Sequence variants of an antibody Fv against Holliday junction resolvase

Target, Holliday junction resolvase: MRTVRFTVPGPPKGKARARTVRTRGGQTFSYTPEGTVLYENLIKISFSQTGERPFRAEEYLRVTIMAYYPVPKSTSKKKATEMVAGYIRPAKKPDIDNVIKSILDALNGVAYHDDTQVIAVTAEKRYGAEARVEVEISEI

Starting Fv, with heavy and light chains each numbered sequentially: VH: QVQLVQSGAEVKKPGASVKVSCKASGYDFTSHIMHWVRQAPGQGLEWMGYIYAQLGKIKYNEKFKGKATMTSDTSASTAYMELSSLRSDDTAVYYCARDDLTDFYFDYWGQGTTVTVSS VL: DIVMTQSPSTLSASVGDRVTITCKASQSIGDDLAWYQQKPGKAPKLLISDADDLESGVPSRFSGSGSGTEFTLTISSLQPDDFATYFCQQYVEPPVTFGQGTKLEIK

The two are predicted to dock like this:
């Protein structure tokens, strides 16, 4: 049973929905904001730095995501301790489903052939002393 | 509190170089992208490009490619922009500005650094 | 590059007036428009994102509207602190671009 673990540094980011822009001729097109593209590249590099080969196309995968949100700088030391310990959880954006989407979409063709292979996802929001997203990919 | 503090005003002769600094505080320097924007005297604002320290990614507006060089020092939470081969039309106020990562609008700005190029 | 054109270039008004500044894009930018206020010798300050989303701490007398190619910034009752230059900015695609500015002067 193969397991790959890696860390995406920095605050968790969600994948923005594709945006639709109407041209003067009334035609529409969709685009992905550049900031979303940049975070996706960070995820890809974070996996690639493990040196692990991609999972094979026939493998069923479980993905576990722990998103560590930054403690606001104005937070009291007592509250910050409670936040990092998990007694206070981040009820703030990005939403967990957007974080899941950003991680899984970025790893398409990088960590695995297609995210349809991902059969199970577990994800949590926490505060962390250092903001990051910890990702674990396991074959079932 | 988020704050961007830039280096002081510079007076340079044509052909010289200048390096402007922008020190960030009140947030994780790598959590956002740092942009540079210039404002020539009596003129509007021009986007020059960005540096994203987390990825080591730099993007220049084509207008400033070859003129500007952007770098950063993550351990010092500081972004730098160097302007080379200065000309009189490089006289401007240069701002650093932070985005929210998802979209390229700027929620915090440095106070600006005036660069004057005169012979 | 997407060209942003503001009108008027200069606007004279009195305290208590309702003022409107217009910003036009050379192509559709959806709602990807920000408004900034700049006072002399100071950096720009973000007022509005997403065409109509007021930034935290910005007075409610400021509002934005529009989509596509035409946008407006409205100050419902002008205060002395509001005399400044205002810029719009698109962020659909790099290079992000700004309007040339509208100077709001005391009458």
């Amino acid at each position: 049973m193969r397991t790959v673990r890696f860390t995406v540094p920095g605050p968790p980011k969600g994948k923005a929905r594709a945006r639709t822009v109407r041209t003067r001729g009334g035609q529409t097109f969709s685009y992905t904001p550049e900031g979303t593209v940049l975070y996706e590249n960070l995820i890809k590099i974070s996996f690639s730095q493990t040196g692990e080969r991609p999972f094979r196309a026939e493998e069923y995968l479980r993905v576990t995501i722990m998103a560590y949100y930054p403690v606001p700088k104005s937070t009291s030391k007592k509250k910050a301790t409670e936040m990092v310990a998990g007694y206070i959880r981040p009820a703030k954006k990005p939403d967990i489903d957007n974080v899941i989407k950003s991680i899984l979409d970025a790893l398409n063709g990088v960590a695995y052939h297609d995210d349809t292979q991902v059969i199970a996802v577990t994800a949590e929001k926490r505060y962390g002393a250092e903001a990051r997203v910890e990702v674990e990919i396991s074959e079932i | 509190q988020v704050q961007l503090v830039q280096s002081g005003a510079e007076v340079k002769k044509p052909g010289a170089s200048v390096k402007v600094s922008c020190k960030a505080s009140g947030y994780d320097f790598t959590s956002h992208i740092m942009h540079w924007v210039r404002q020539a005297p009596g003129q509007g604002l021009e986007w020059m490009g960005y540096i994203y320290a987390q990825l080591g990614k730099i993007k220049y507006n084509e207008k400033f490619k070859g003129k500007a060089t952007m770098t950063s020092d993550t351990s010092a939470s500081t972004a730098y922009m160097e302007l080379s081969s200065l000309r009189s039309d490089d006289t401007a106020v240069y701002y650093c500005a932070r985005d929210d990562l998802t979209d390229f609008y700027f929620d915090y700005w440095g106070q600006g650094t005036t660069v004057t190029v005169s012979s | 590059d997407i060209v942003m054109t503001q009108s008027p270039s200069t606007l004279s008004a009195s305290v208590g007036d309702r003022v409107t500044i217009t910003c036009k894009a050379s192509q559709s930018i959806g709602d990807d428009l920000a408004w900034y206020q700049q006072k002399p010798g100071k950096a720009p300050k973000l007022l509005i994102s997403d065409a109509d989303d007021l930034e935290s701490g910005v007075p409610s007398r400021f509002s934005g509207s529009g989509s596509g190619t035409e946008f407006t910034l409205t100050i419902s009752s002008l205060q002395p602190d509001d005399f400044a230059t205002y810029f719009c900015q698109q962020y659909v695609e790099p290079p992000v671009t700004f309007g040339q500015g509208t100077k709001l002067e005391i009458k």

All structures and outcomes described here are computed predictions that have not been checked by measurement.

With Y to L at heavy position 50 and S to Y at light position 28, the first variant is predicted to bind worse than the starting sequence, which remains the parent. Heavy Y50, in CDR-H2, hydrogen bonds to target E34 and packs against both E34 and L38 on a target helix, whereas light S28 only grazes target V21 and R22. The variant cannot be placed reliably on the target. Loss of the tyrosine contacts is a plausible cause, although the two mutations are not separated.

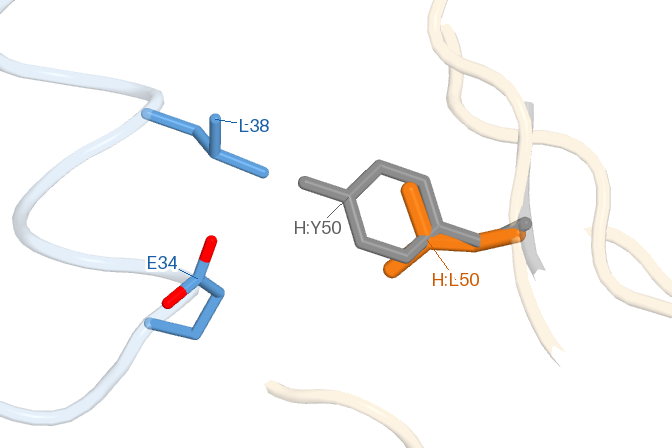
Y to L at heavy position 50, with the old side chain in gray, the new one in orange, and target E34 and L38 in blue. Here and below, any dashes link polar atoms that lie close in one sampled model; a bond that most other predictions lack is treated as absent in the text.

Incorporating L to S at heavy position 101 and T to F at heavy position 102 is predicted to boost affinity greatly. In CDR-H3, S101 gives up most of the leucine's packing on target K13. Where heavy T102 only brushes target P33, G35 and T36, the phenylalanine lies against K13, G35 and Y39. Heavy H32 also gains contact with target P11, and heavy D103 forms a salt bridge with target K13. The ring probably fills space beside the glycine, which has no side chain, but the gain belongs to the pair. Both mutations enter the parent sequence.

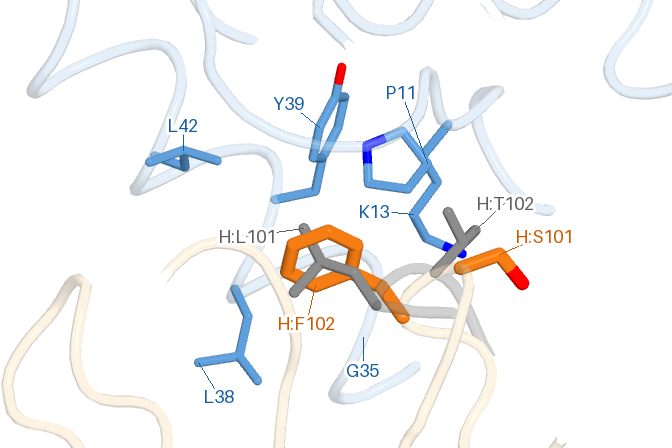
L to S at heavy position 101 and T to F at 102, with the old binder overlaid on the new pose near target P11, K13, G35 and Y39.

In terms of predicted binding, D to V at heavy position 103 with F to H at heavy position 104 is a large step backward. In the parent, heavy D103 pairs with target K13, and heavy F104 covers target E34, G35 and L38. No dependable pose emerges for the variant. The smaller, more polar histidine may cover the helix poorly, though the valine could also contribute.

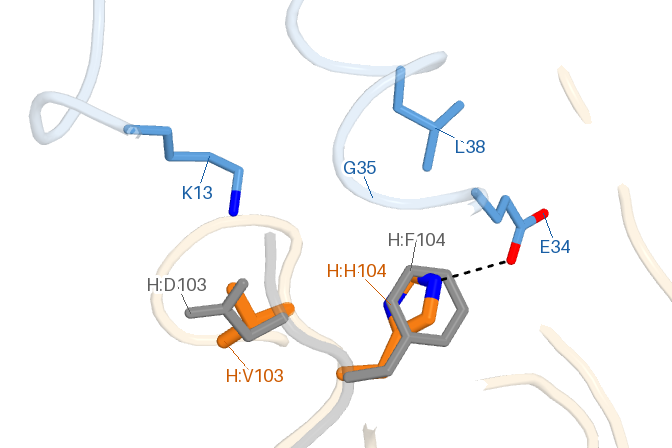
D to V at heavy position 103 and F to H at 104, with target K13, E34, G35 and L38.

Given Y to N at heavy position 50 and D to M at light position 31, the variant is expected to fall far short of the parent sequence. Asparagine lacks the ring and reach with which tyrosine meets target E34 and L38, and methionine cannot keep the salt bridge from light D31 to target R17. Either loss may explain why the binding orientation becomes uncertain.

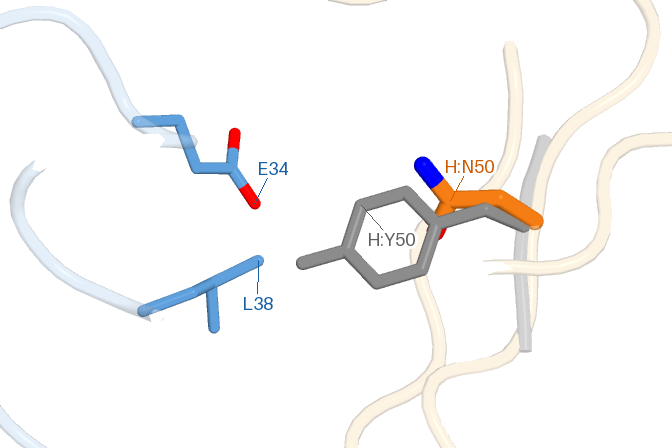
Y to N at heavy position 50, beside target E34 and L38.

With Q to L at heavy position 54, the Fv is predicted to bind much worse. Both side chains rest on target L42. Elsewhere, heavy K59 gains packing on target E34, while light S56 loses a hydrogen bond to target S74. These small changes do not account for so large a drop.

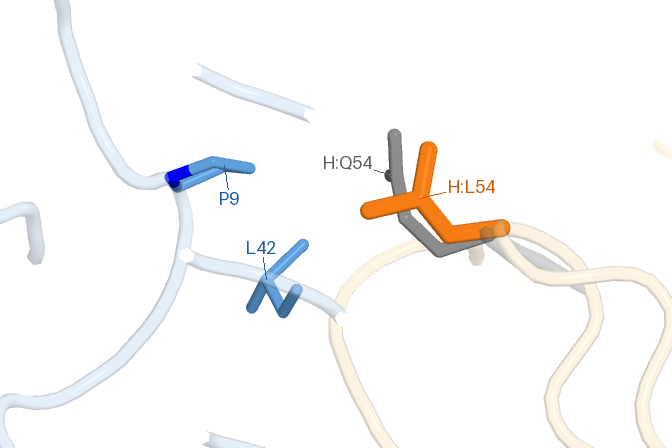
Q to L at heavy position 54, beside target P9 and L42.

Introducing Q to Y at heavy position 54 and S to N at heavy position 101 leaves computed affinity about the same. The tyrosine retains contact with target L42, reaches P9 and hydrogen bonds to Q49. The asparagine touches target P11 and bonds to the P12 backbone. Heavy F102 adds contacts with target L38 and L42, while light E93 leaves target Y31. The wider contact brings no clear benefit, and the parent is retained.

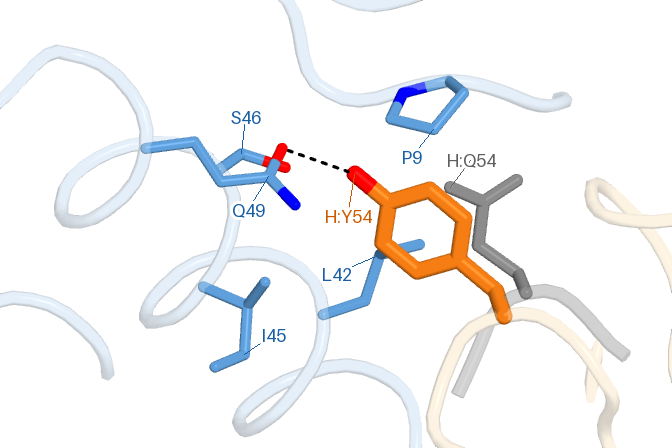
Q to Y at heavy position 54, with target P9, L42, I45 and Q49.

For modelled binding, Y to P at heavy position 50 is a major setback, and the Fv has no well-defined placement. Proline offers neither the hydroxyl that bonds to target E34 nor the aromatic ring that covers L38, and it may distort the backbone. This single mutation shows that the position matters in itself.

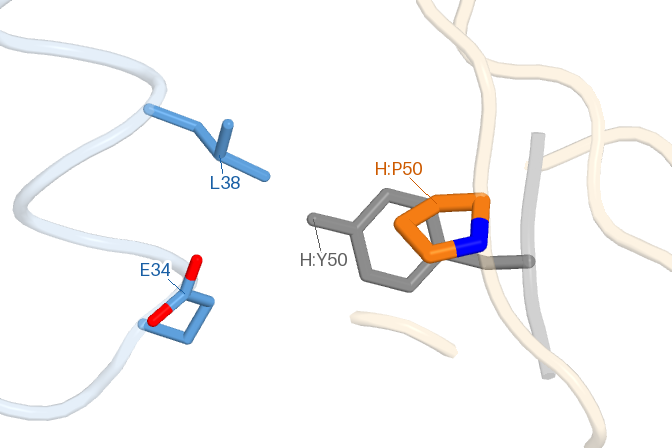
Y to P at heavy position 50, near target E34 and L38.

Given F to Y at heavy position 102 and E to M at light position 93, the variant is expected to roughly equal the parent sequence. The tyrosine occupies the same site on target K13, G35 and Y39, and the methionine packs on target Y31 as the glutamate does. Heavy Q54 gains contact with target P9. Both sites appear to tolerate replacements that preserve packing, and neither mutation is kept.

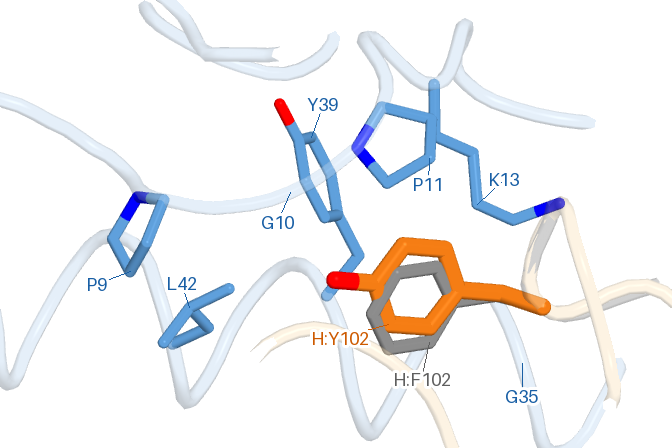
F to Y at heavy position 102, among target P11, K13, G35 and Y39.

With L to V at heavy position 55 and D to E at heavy position 103, the Fv is predicted to bind less well. The leucine contacts target L38 and L42, whereas the shorter valine meets N41, L42 and I45 farther along the helix. The glutamate preserves the salt bridge to target K13, and heavy D28 no longer sits near the like charge of target E130. Losing contact with target L38 may be the cost, but an effect of the longer acid cannot be excluded.

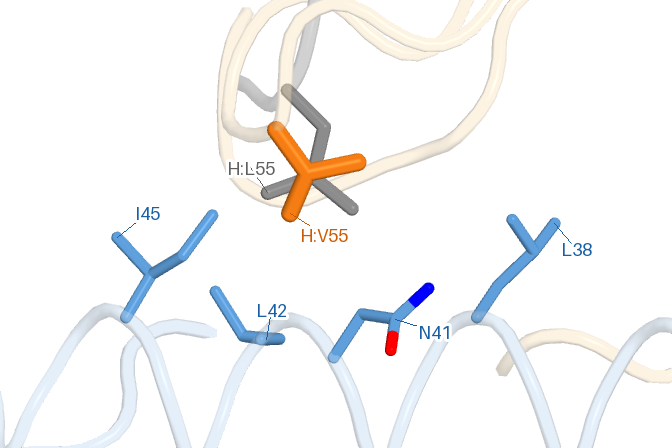
L to V at heavy position 55, with target L38, N41, L42 and I45.

Incorporating F to D at heavy position 102 is predicted to reduce affinity sharply. A small carboxylate replaces the ring that lies on target K13, G35 and Y39, and the complex loses its reliable pose. Despite the nearby lysine, this site seems to need broad packing, and burying a charge there would be costly.

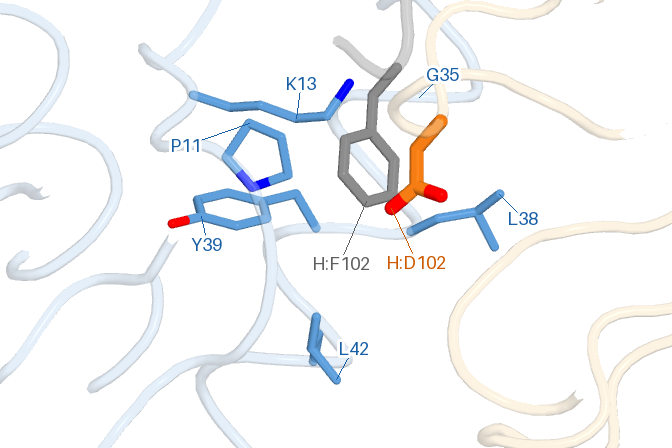
F to D at heavy position 102, among target P11, K13, G35 and Y39.

In terms of predicted binding, L to S at heavy position 55 with Y to K at heavy position 108 is a step down from the parent. The serine abandons the leucine's nonpolar contacts with target L38 and L42, and the lysine replaces packing on target K73 with a nearby like charge. Heavy Q54 and F102 gain helix contacts and heavy D28 moves clear of target E130, but light S56 and E93 lose their partners. Either mutation could be responsible.

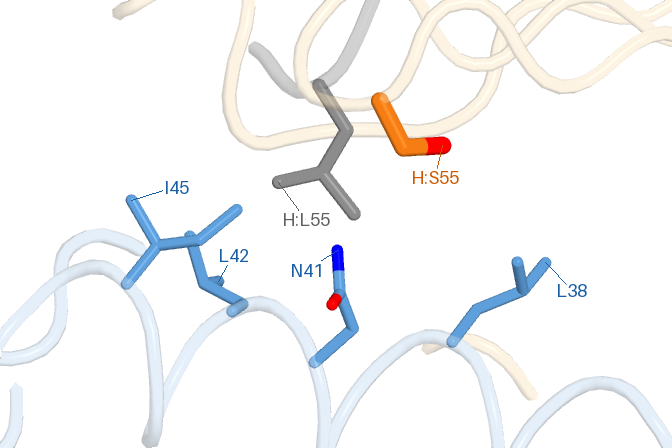
L to S at heavy position 55, with target L38, N41, L42 and I45.

Given H to Y at heavy position 32, the variant is expected to surpass the parent sequence in binding. Both rings pack on target P11 from CDR-H1. With tyrosine, heavy F102 also reaches that proline and heavy Q54 reaches target P9, although light S56 loses its hydrogen bond to target S74. Aromatic faces pair well with proline, and the larger ring may seat this target loop more snugly. The mutation is carried forward.

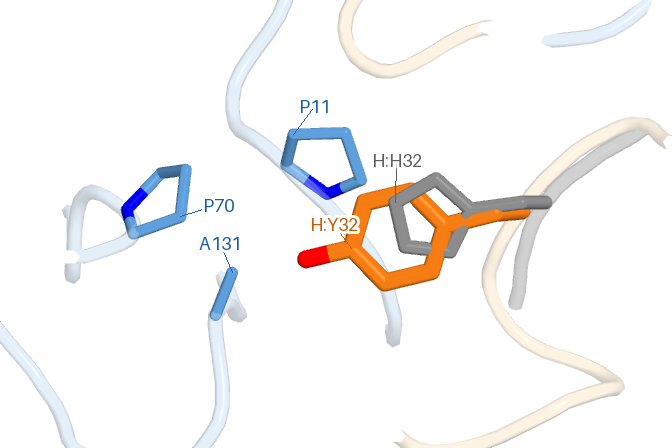
H to Y at heavy position 32, with target P11, P70 and A131.

With S to F at light position 56, the Fv is predicted to bind about as well as its parent. The CDR-L2 serine skims target P72, K73 and S74, while phenylalanine packs against P72 and S74. Extra nonpolar contact with this loop apparently adds little, and the serine stays.

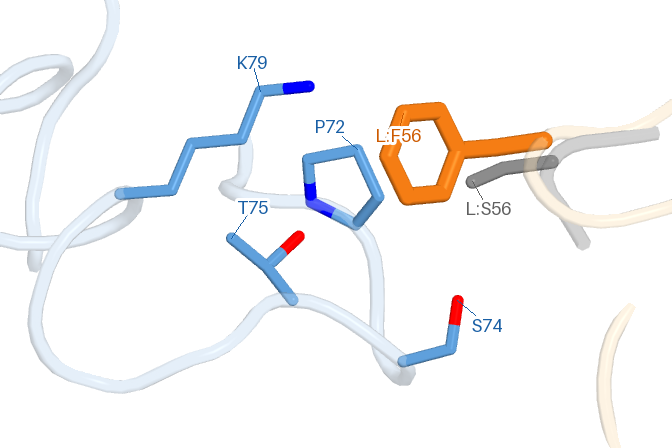
S to F at light position 56, near target P72, S74, T75 and K79.

Introducing Y to G at heavy position 50 lowers computed affinity substantially. Removing the side chain eliminates its hydrogen bond to target E34 and its packing on E34 and L38, and no convincing complex is obtained. Added backbone flexibility may compound the loss.

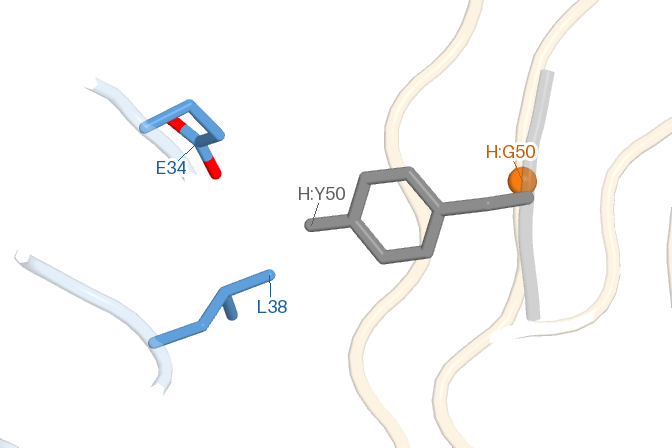
Y to G at heavy position 50, beside target E34 and L38.

For modelled binding, D to E at heavy position 100 with D to S at heavy position 103 is an improvement over the parent. Either acid at position 100 only grazes target P11, and the serine gives up the salt bridge to target K13 without finding a steady partner. Between them, however, heavy S101 now packs on target P11 and hydrogen bonds to the P12 backbone, and the backbone of heavy F102 bonds to target K13. The pair may let CDR-H3 settle closer to the target loop. Both mutations join the parent sequence.

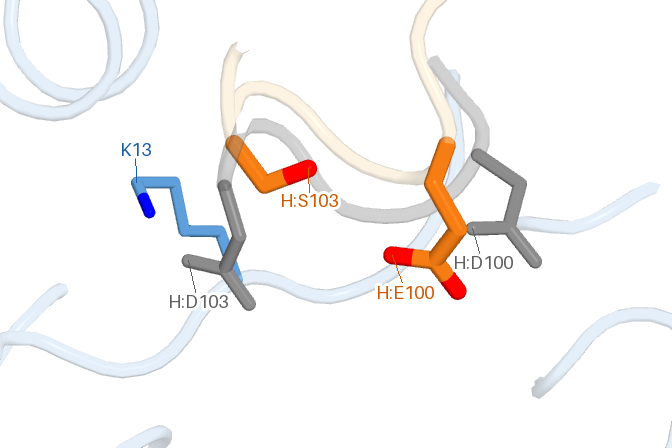
D to E at heavy position 100 and D to S at 103, with target K13.

Given Q to W at light position 27 and D to E at light position 53, the variant is expected to approximately match the parent. Tryptophan reaches target R22, where glutamine has no lasting contact, but the salt bridge from light D53 to target K93 dwindles to a glancing touch. The effects may cancel, or both may be small. Neither mutation is adopted.

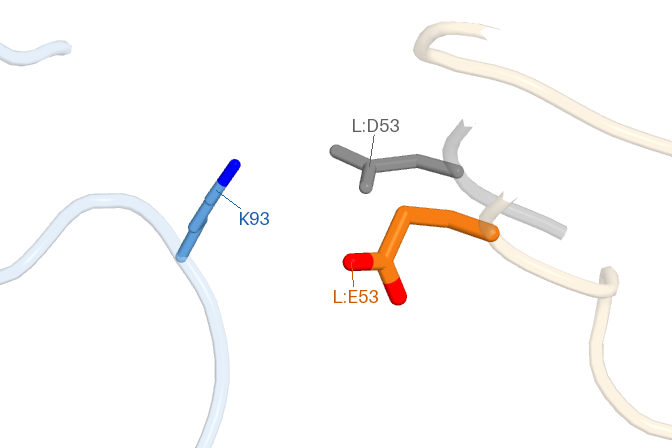
D to E at light position 53, beside target K93.

With Q to D at light position 27, predicted binding is essentially unchanged. Neither side chain engages the target consistently, which probably explains the tolerance. Light S56 gains packing on target K73 without evident benefit, and the parent stands.

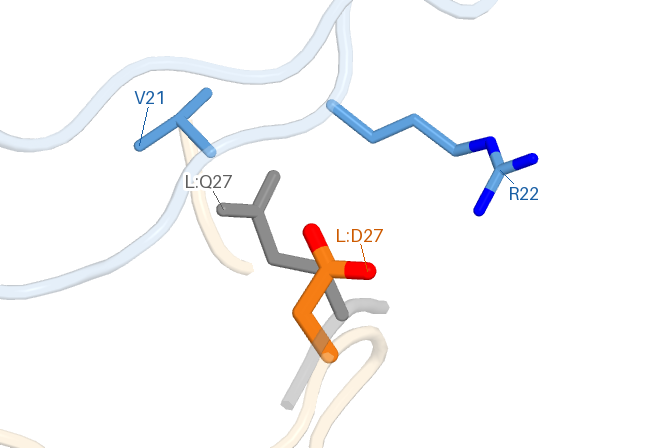
Q to D at light position 27, with target V21 and R22.

The best design differs from the start only in the heavy chain, with H to Y at position 32, D to E at 100, L to S at 101, T to F at 102 and D to S at 103. It has a confidently modelled interface and is predicted to bind far better than the starting Fv.

Final sequence: VH: QVQLVQSGAEVKKPGASVKVSCKASGYDFTSYIMHWVRQAPGQGLEWMGYIYAQLGKIKYNEKFKGKATMTSDTSASTAYMELSSLRSDDTAVYYCARDESFSFYFDYWGQGTTVTVSS VL: DIVMTQSPSTLSASVGDRVTITCKASQSIGDDLAWYQQKPGKAPKLLISDADDLESGVPSRFSGSGSGTEFTLTISSLQPDDFATYFCQQYVEPPVTFGQGTKLEIK

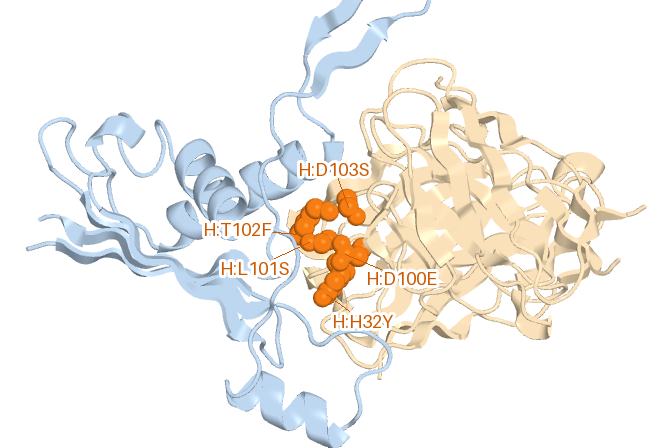
The final complex, with the target in pale blue, the Fv in pale orange, and side chains that differ from the start as orange spheres.

The predictions favor aromatic side chains against the target helix around E34 to L42 and the loop around P11. Heavy Y50 supplies a ring and a hydrogen bond at target E34, heavy position 102 suits phenylalanine or tyrosine against target K13, G35 and Y39, and heavy position 32 prefers tyrosine to histidine on target P11. Paired mutations also suggest keeping heavy F104, L55 and Y108 for packing, and support serines at heavy positions 101 and 103 alongside E100. Salt bridges link heavy K59, light D32 and light D53 to target E34, R19 and K93, respectively, whereas the one to target K13 appears dispensable.

The predictions disfavor smaller, nonaromatic residues at heavy position 50, aspartate at heavy 102 and leucine at heavy 54. Added bulk at light positions 27 and 56 brings new contacts but no expected gain in affinity in the variants examined.